# Reshaping a minibinder against a cyclic nucleotide-binding domain

A proline sits among the helical residues of this site, offering a small nonpolar ring beside a stretch of accessible backbone. It belongs to the target, a cyclic nucleotide-binding domain-containing protein from Bacteroidota. Every structure and outcome here comes from computer prediction, with nothing measured in a lab.

Target sequence: MSAFDVFSSLSLFRQVTHEDLLSLIPRITLDFCTYAPGERIMDEESEPLGLVYLLEGRVLGRHGDSRLYFGPGDLLTFAGLYGRDKRAYIGLEAIEKTRVLVVDAKSLLFLMQQHSAIMATYLGWLSDAADPVRCLHTLSERQHHVDDRP

Starting minibinder, 93 residues: MRRRPRFRFRLDLEKYDEDSREIIKFVESQIGMIEFFAEYNSAEELRELIEKLKENFREILKEEDLDPEVKEYIKRFIEFIDEVLKEKEEEEE

Here is the predicted structure of the unmutated complex.
Amino acid sequence: MSAFDVFSSLSLFRQVTHEDLLSLIPRITLDFCTYAPGERIMDEESEPLGLVYLLEGRVLGRHGDSRLYFGPGDLLTFAGLYGRDKRAYIGLEAIEKTRVLVVDAKSLLFLMQQHSAIMATYLGWLSDAADPVRCLHTLSERQHHVDDRP
Amino acid sequence: MRRRPRFRFRLDLEKYDEDSREIIKFVESQIGMIEFFAEYNSAEELRELIEKLKENFREILKEEDLDPEVKEYIKRFIEFIDEVLKEKEEEEE
């Protein structure tokens, strides 16, 4: 499996070809971070690191008494990057040796400007998150993993 | 193999103007990206990426107002990615 295959498996890049990835990746800031078991990735209600994907390992998400579990390929955070408050509500902790990809807000904006499919995907996630009917249904369905979220 | 060259040069961002800081941060992020691609890619795929990176940095090096220390930082980074590719190619021989 090549690194291009890893990127193509991520939901943000699903409609981006290998050729486009080759041209885009060298022009943005990508942070690959590794965490030991038990290490804190992001504090609850802190400023978001960026758009964050879990590449390897397992992550526990917390907000108050609520717990969410994430695995490889999962999108850990995407919202709050461009909002007035710039606040991520979920805290993140590595359960085992974990590797994440962080795309900062500036790089994500660049990607959206360069590739319409990336913009359409991100706008879709924000649109779904802003829908009050979907928010109500998501609360009733949160007994599962986060696979039904972006 | 898991052995690879390490990029040891670091610049103190506080010493540089906004344009320079942006370039320095970009170089810093590319270290992790190269390590990731070297781990997952064949030498040929890594070469493709490295050639694109070098093209980008050569254009940055042509900027007339580029801080000499930042220019040297970029040159050392280019040497580093060439060394990473060389080690990857030797692993596959």

The binder meets the target with two helices. The first runs along the target's Ile28 and Thr29 toward a nonpolar patch around Phe7 and Phe32, while the second lies over the target's Leu22 and Pro26. Each design is made from, and compared with, the best one so far, called the parent sequence. Replacements are always in the binder.

## The second helix

With Glu45→Asn, the design is expected to be a much weaker binder. Glu45 only grazes the target's Ser2 and Phe4, yet with the shorter, neutral asparagine the complex cannot be placed reliably. Such light contacts do not explain so large an effect.

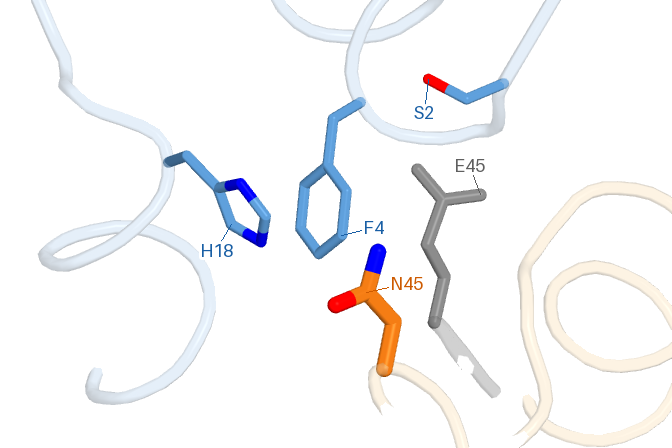
Glu45→Asn near target Ser2, Phe4 and His18, with the old side chain gray, the new one orange and target residues blue. These views use one predicted model apiece and draw its polar contacts as dashes; the description keeps to bonds found in a majority of the models.

Leu49→Met is expected to give a weaker binder. Leucine rests against the target's Leu22 and Pro26; methionine keeps Pro26 but trades Leu22 for Phe4. The flexible, unbranched chain may fill this space less snugly.

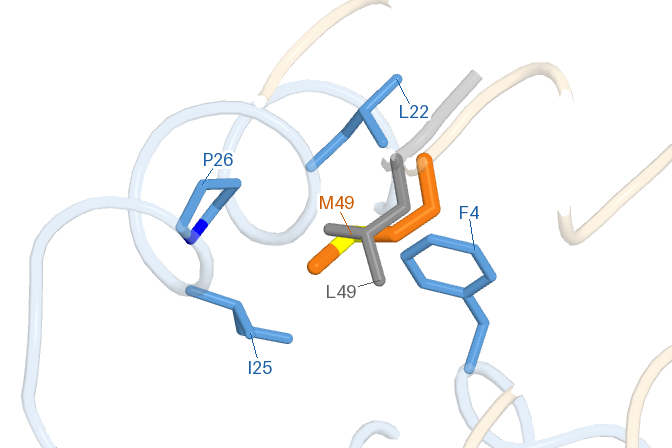
Leu49→Met with target Phe4, Leu22, Ile25 and Pro26.

## Along the target's backbone

The design carrying Phe26→His is expected to be a stronger binder, and it becomes the parent sequence. Histidine keeps phenylalanine's contacts with target Arg27 and Ile28 and adds hydrogen bonds to the backbone of target Pro26 and Ile28. The binder's Ser29 and Gln30 also gain backbone bonds, to target Leu30 and Ile25 respectively. A polar ring probably suits this stretch because it can both cover the backbone and bond with it.

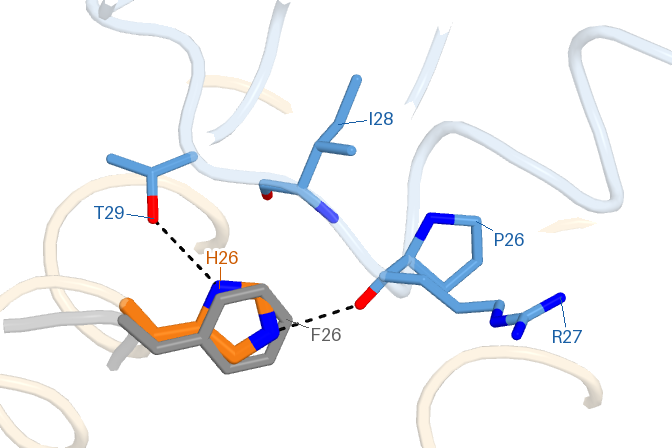
Phe26→His with target Pro26, Arg27, Ile28 and Thr29.

A much weaker binder is expected from Ser29→Asn. Asparagine still touches target Thr29 but loses serine's hydrogen bond to the backbone of target Leu30. The small hydroxyl seems to fit where a longer polar group does not.

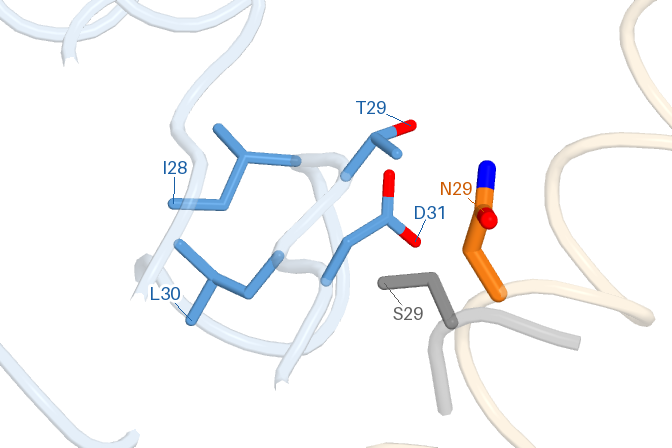
Ser29→Asn with target Ile28, Thr29, Leu30 and Asp31.

## The nonpolar surface and its rim

Leu49→Ile is expected to make a weaker binder. Isoleucine keeps target Leu22 and Pro26 and adds Ile25, but the binder's Phe37 loses that same Ile25, and its Met33 loses target Phe7 and Leu30. As with methionine, being nonpolar is apparently not enough to stand in for leucine.

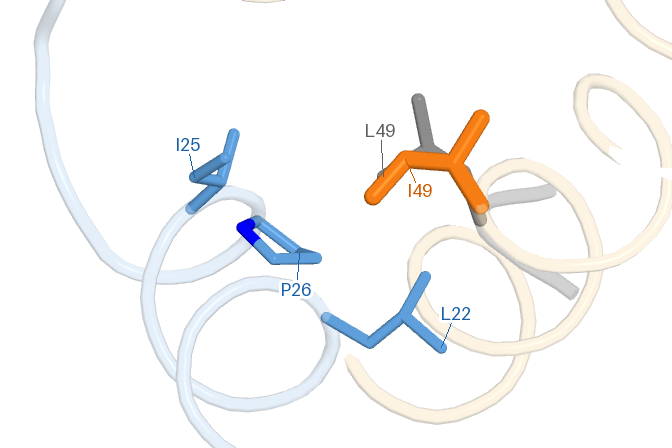
Leu49→Ile with target Leu22, Ile25 and Pro26.

Together, Gln30→Met + Glu39→Met + Tyr40→Ala + Glu45→Tyr are expected to produce a much weaker binder. No dependable arrangement of the complex emerges. The set removes the groups through which Gln30 bonds to the target's backbone and Glu39 and Tyr40 engage target Arg99, and it alters Glu45 too, so no single loss can be blamed.

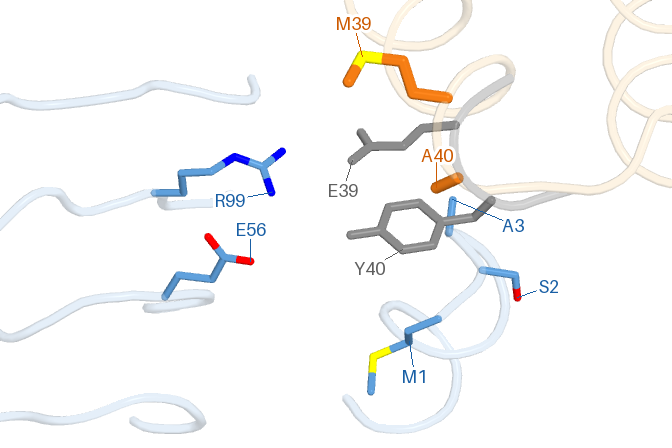
Tyr40→Ala + Glu39→Met with target Met1, Ser2, Ala3, Glu56 and Arg99.

For Met33→Val, the expectation is a stronger binder, and the replacement is kept. Methionine touches target Phe7, Ile25, Leu30 and Phe32, whereas valine reaches just Ile25 and Leu30. Meanwhile the binder's Phe37 gains target Phe7 and its Tyr40 gains target Val6, though its Asn56 loses a backbone bond to target Pro26. A compact side chain may let the neighbouring rings settle closer.

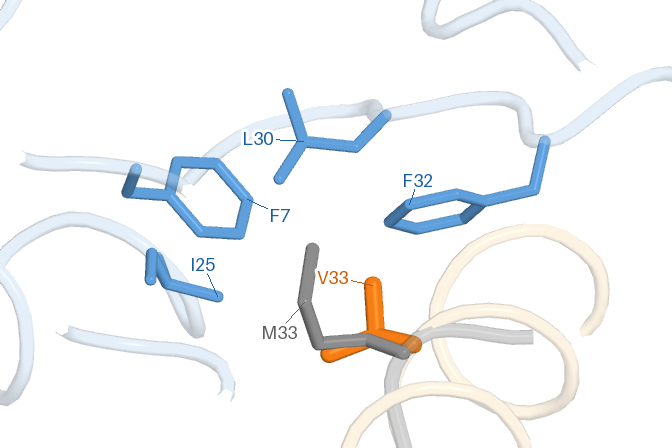
Met33→Val with target Phe7, Ile25, Leu30 and Phe32.

## Beside the proline

Lys25→Arg + Asn56→His is expected to yield a stronger binder, and both pass into the parent sequence. Binder position 25 makes no lasting target contact with either side chain. Asn56 only skims target Pro26 and Arg27, while histidine lies against both and hydrogen-bonds to the Pro26 backbone. That makes histidine the likelier cause, although it is not tested alone.

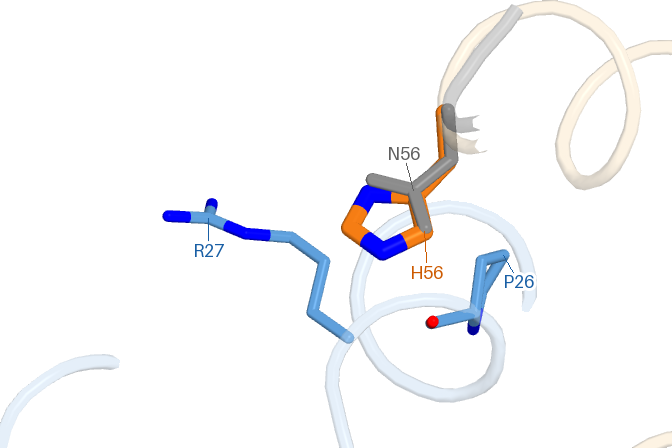
Asn56→His with target Pro26 and Arg27.

## The aromatic side chains and their neighbours

The design with Phe36→Ser + Glu48→Ser is expected to be a much weaker binder. Phe36 spans target Ala3, Val6, Phe32 and Arg99, of which serine retains only Phe32. Ser48 loses glutamate's hydrogen bond to target His18 and most of its contact with Leu22. The salt bridge from binder Glu39 to target Arg99 also disappears. Both serines are plausibly too short, but their effects cannot be separated.

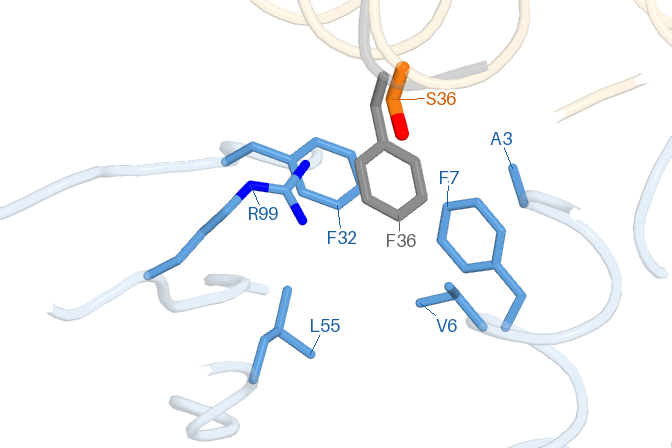
Phe36→Ser with target Ala3, Val6, Phe7, Phe32, Leu55 and Arg99.

Tyr40→Val is expected to leave a comparable binder, so the parent sequence stands. Valine keeps target Ala3 but gives up tyrosine's contact with Ser2 and its hydrogen bond to target Glu56. Binder Glu39 also no longer sits near that like-charged Glu56. Either these changes offset each other or the tyrosine contributes little.

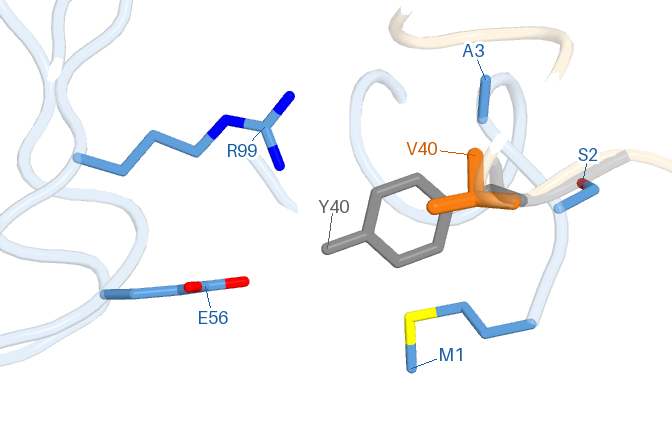
Tyr40→Val with target Met1, Ser2, Ala3, Glu56 and Arg99.

After Phe37→Leu, a weaker binder is expected. Phenylalanine touches target Ala3, Phe4, Phe7 and Ile25; leucine holds only Ala3 and Phe7, and binder Tyr40 slips away from target Ser2 and Ala3. A broad, flat ring may suit this patch better than a branched chain.

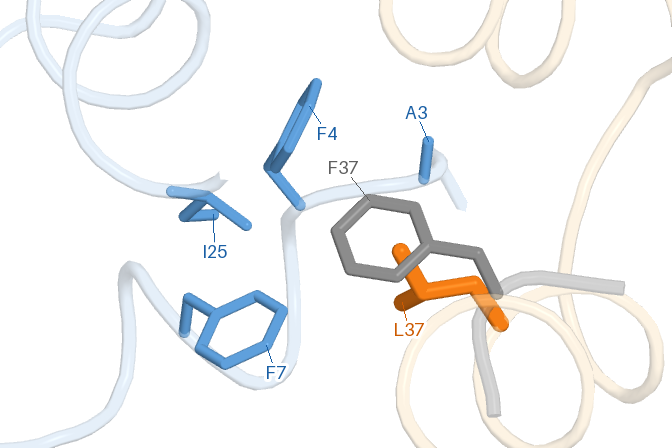
Phe37→Leu with target Ala3, Phe4, Phe7 and Ile25.

Ser29→Lys + Gln30→Asn is expected to be a much weaker binder. Lysine forms a salt bridge with target Asp31 but lacks serine's bond to the Leu30 backbone. Asparagine, a carbon shorter than glutamine, loses the bonds to target Ile25 and Ile28, and binder His26 lets go of Ile28 as well. The new charge pair apparently cannot repay the lost backbone bonds.

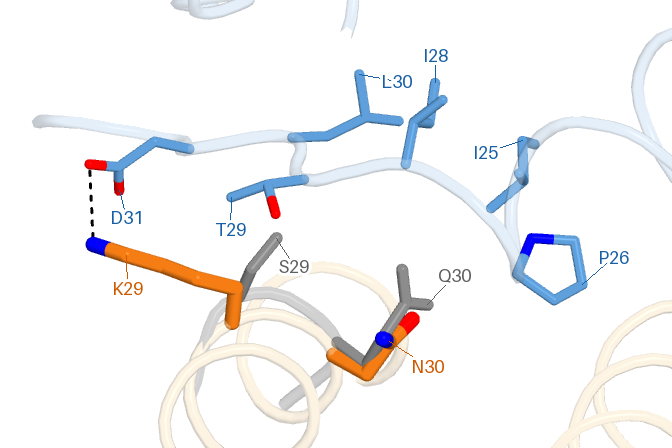
Ser29→Lys + Gln30→Asn with target Ile25, Pro26, Ile28, Thr29, Leu30 and Asp31.

An about equally strong binder is expected with Phe37→Tyr, which is not adopted. Tyrosine keeps target Ala3 and Ile25 while losing Phe4 and Phe7. Leucine also sheds contacts here but fares worse, which suggests that the aromatic ring matters more than touching every neighbour.

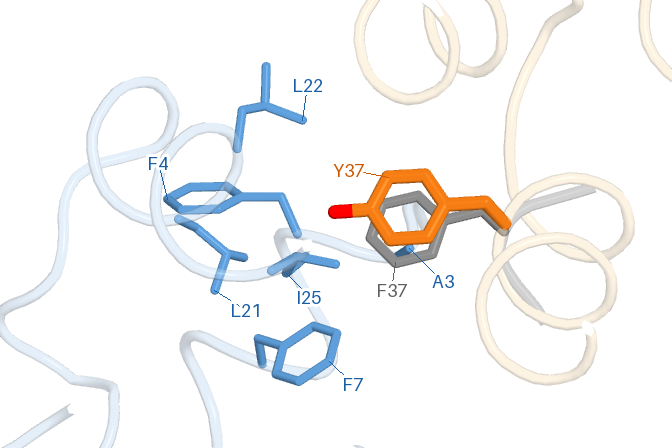
Phe37→Tyr with target Ala3, Phe4, Phe7, Leu21, Leu22 and Ile25.

## Across both helices

Leu49→Pro is expected to result in a weaker binder. Proline keeps target Leu22 and exchanges Ile25 for Phe4. It also lacks the backbone NH that a helix uses for hydrogen bonding. Since methionine and isoleucine fall short too, leucine's particular shape probably counts.

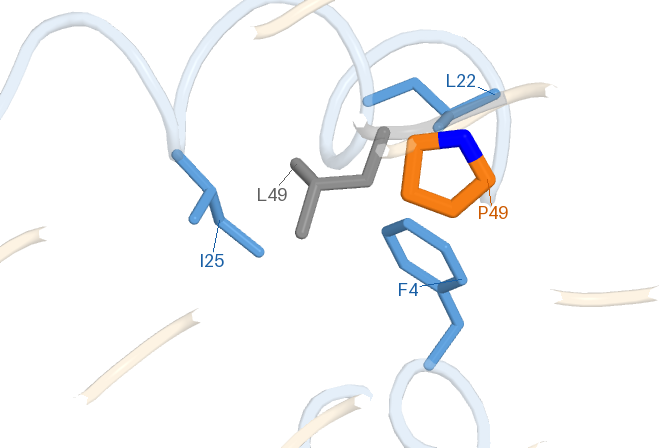
Leu49→Pro with target Phe4, Leu22 and Ile25.

Combining Glu22→Tyr + His26→Tyr + Gly32→Tyr + Glu39→Gln is expected to give a much weaker binder. The prediction finds no trustworthy placement on the target. The set removes the charges that pair with target Lys106 and Arg99, replaces the backbone-bonding histidine, and puts a large ring where glycine skims target Phe32. Any of these could contribute.

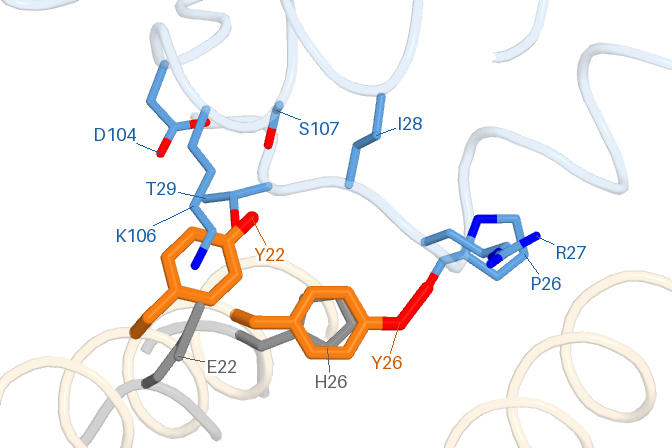
His26→Tyr + Glu22→Tyr with target Pro26, Arg27, Ile28, Thr29, Asp104, Lys106 and Ser107.

With Ile34→Ala + Tyr40→Val + Asn41→Gly + Lys52→Ala, the design is expected to be a stronger binder and becomes the parent sequence. Binder position 34 has no persistent target contact before or after. Val40 keeps only target Ala3, Gly41 gives up a bond to the Ala3 backbone, and Ala52 retreats from target Leu22. Binder Glu45, however, now hydrogen-bonds to target Ser2 and the Ala3 backbone. Smaller neighbours may give it room to reach the start of the target chain. Tyr40→Val alone makes little difference, so the gain seems to need at least one of the other replacements.

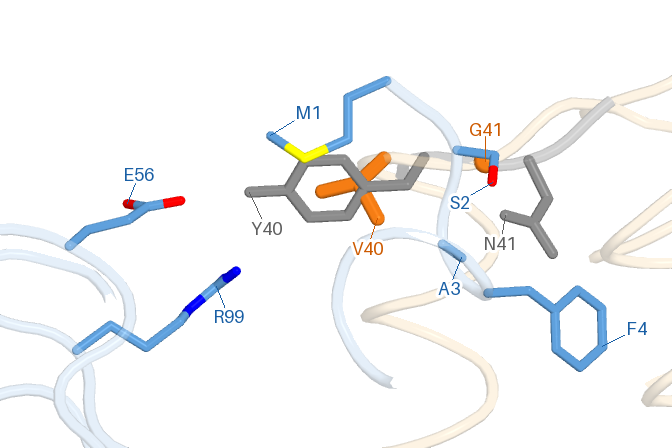
Tyr40→Val + Asn41→Gly with target Met1, Ser2, Ala3, Phe4, Glu56 and Arg99.

From Gln30→Leu + Val40→Leu + Glu48→Asn + His56→Trp, a much weaker binder is expected. Leucine at binder position 40 still touches target Ala3, but the other replacements each forfeit hydrogen bonding: position 30 to the backbone of target Ile25 and Ile28, position 48 to target His18, and position 56 to the target's Pro26 backbone. Tryptophan still covers Pro26 and Arg27, so nonpolar contact seems a poor substitute, though the blame cannot be divided.

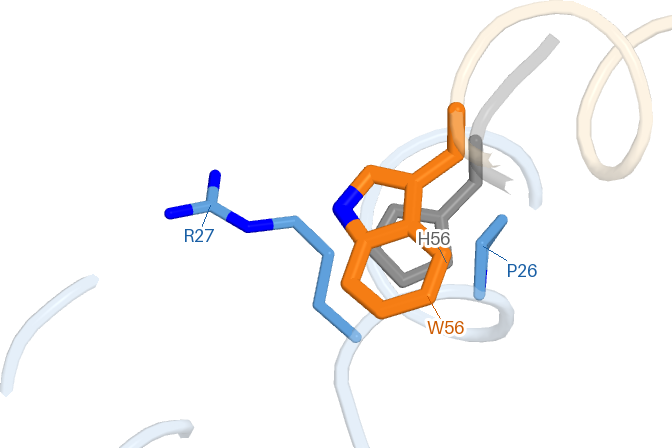
His56→Trp with target Pro26 and Arg27.

## What the target asks of a binder

The best design carries Lys25→Arg + Phe26→His + Met33→Val + Ile34→Ala + Tyr40→Val + Asn41→Gly + Lys52→Ala + Asn56→His. It is expected to be a much stronger binder than the starting design, and its interface is predicted with confidence.

Best sequence: MRRRPRFRFRLDLEKYDEDSREIIRHVESQIGVAEFFAEVGSAEELRELIEALKEHFREILKEEDLDPEVKEYIKRFIEFIDEVLKEKEEEEE

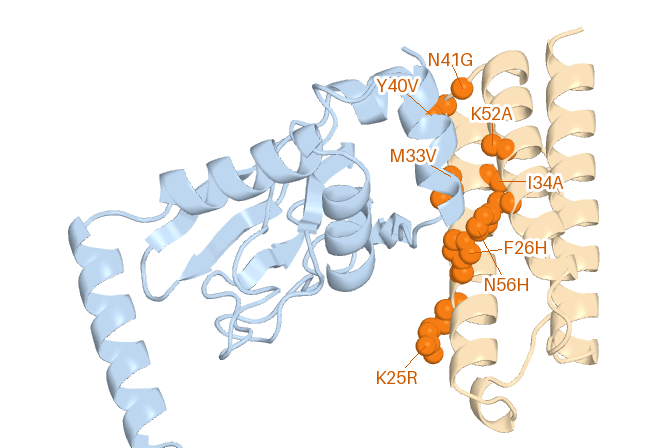
The whole final complex, with the target pale blue, the binder pale orange and side chains that differ from the start as orange spheres.

Above all, the predictions favor well-fitted hydrogen bonds to the target's backbone from Ile25 to Leu30. The binder supplies them through His26, Ser29, Gln30 and His56, with single replacements supporting the first two most directly.

On the nonpolar patch, they favor a compact valine at binder position 33 and an aromatic ring at 37, alongside Phe36, which is changed only in combination. Leucine is preferred at 49, although it is not among the best design's main contacts, and position 40 tolerates a small side chain.

Around the rim, the favored design keeps glutamates: Glu22 for target Lys106, Glu39 for target Arg99, Glu48 for target His18, and Glu45 for the target's Ser2 to Phe4. Only Glu45 is tested alone.

The predictions argue against lengthening Ser29, shortening Glu45 to asparagine, dropping the ring at 37, or trading backbone hydrogen bonds for nonpolar bulk or a new salt bridge.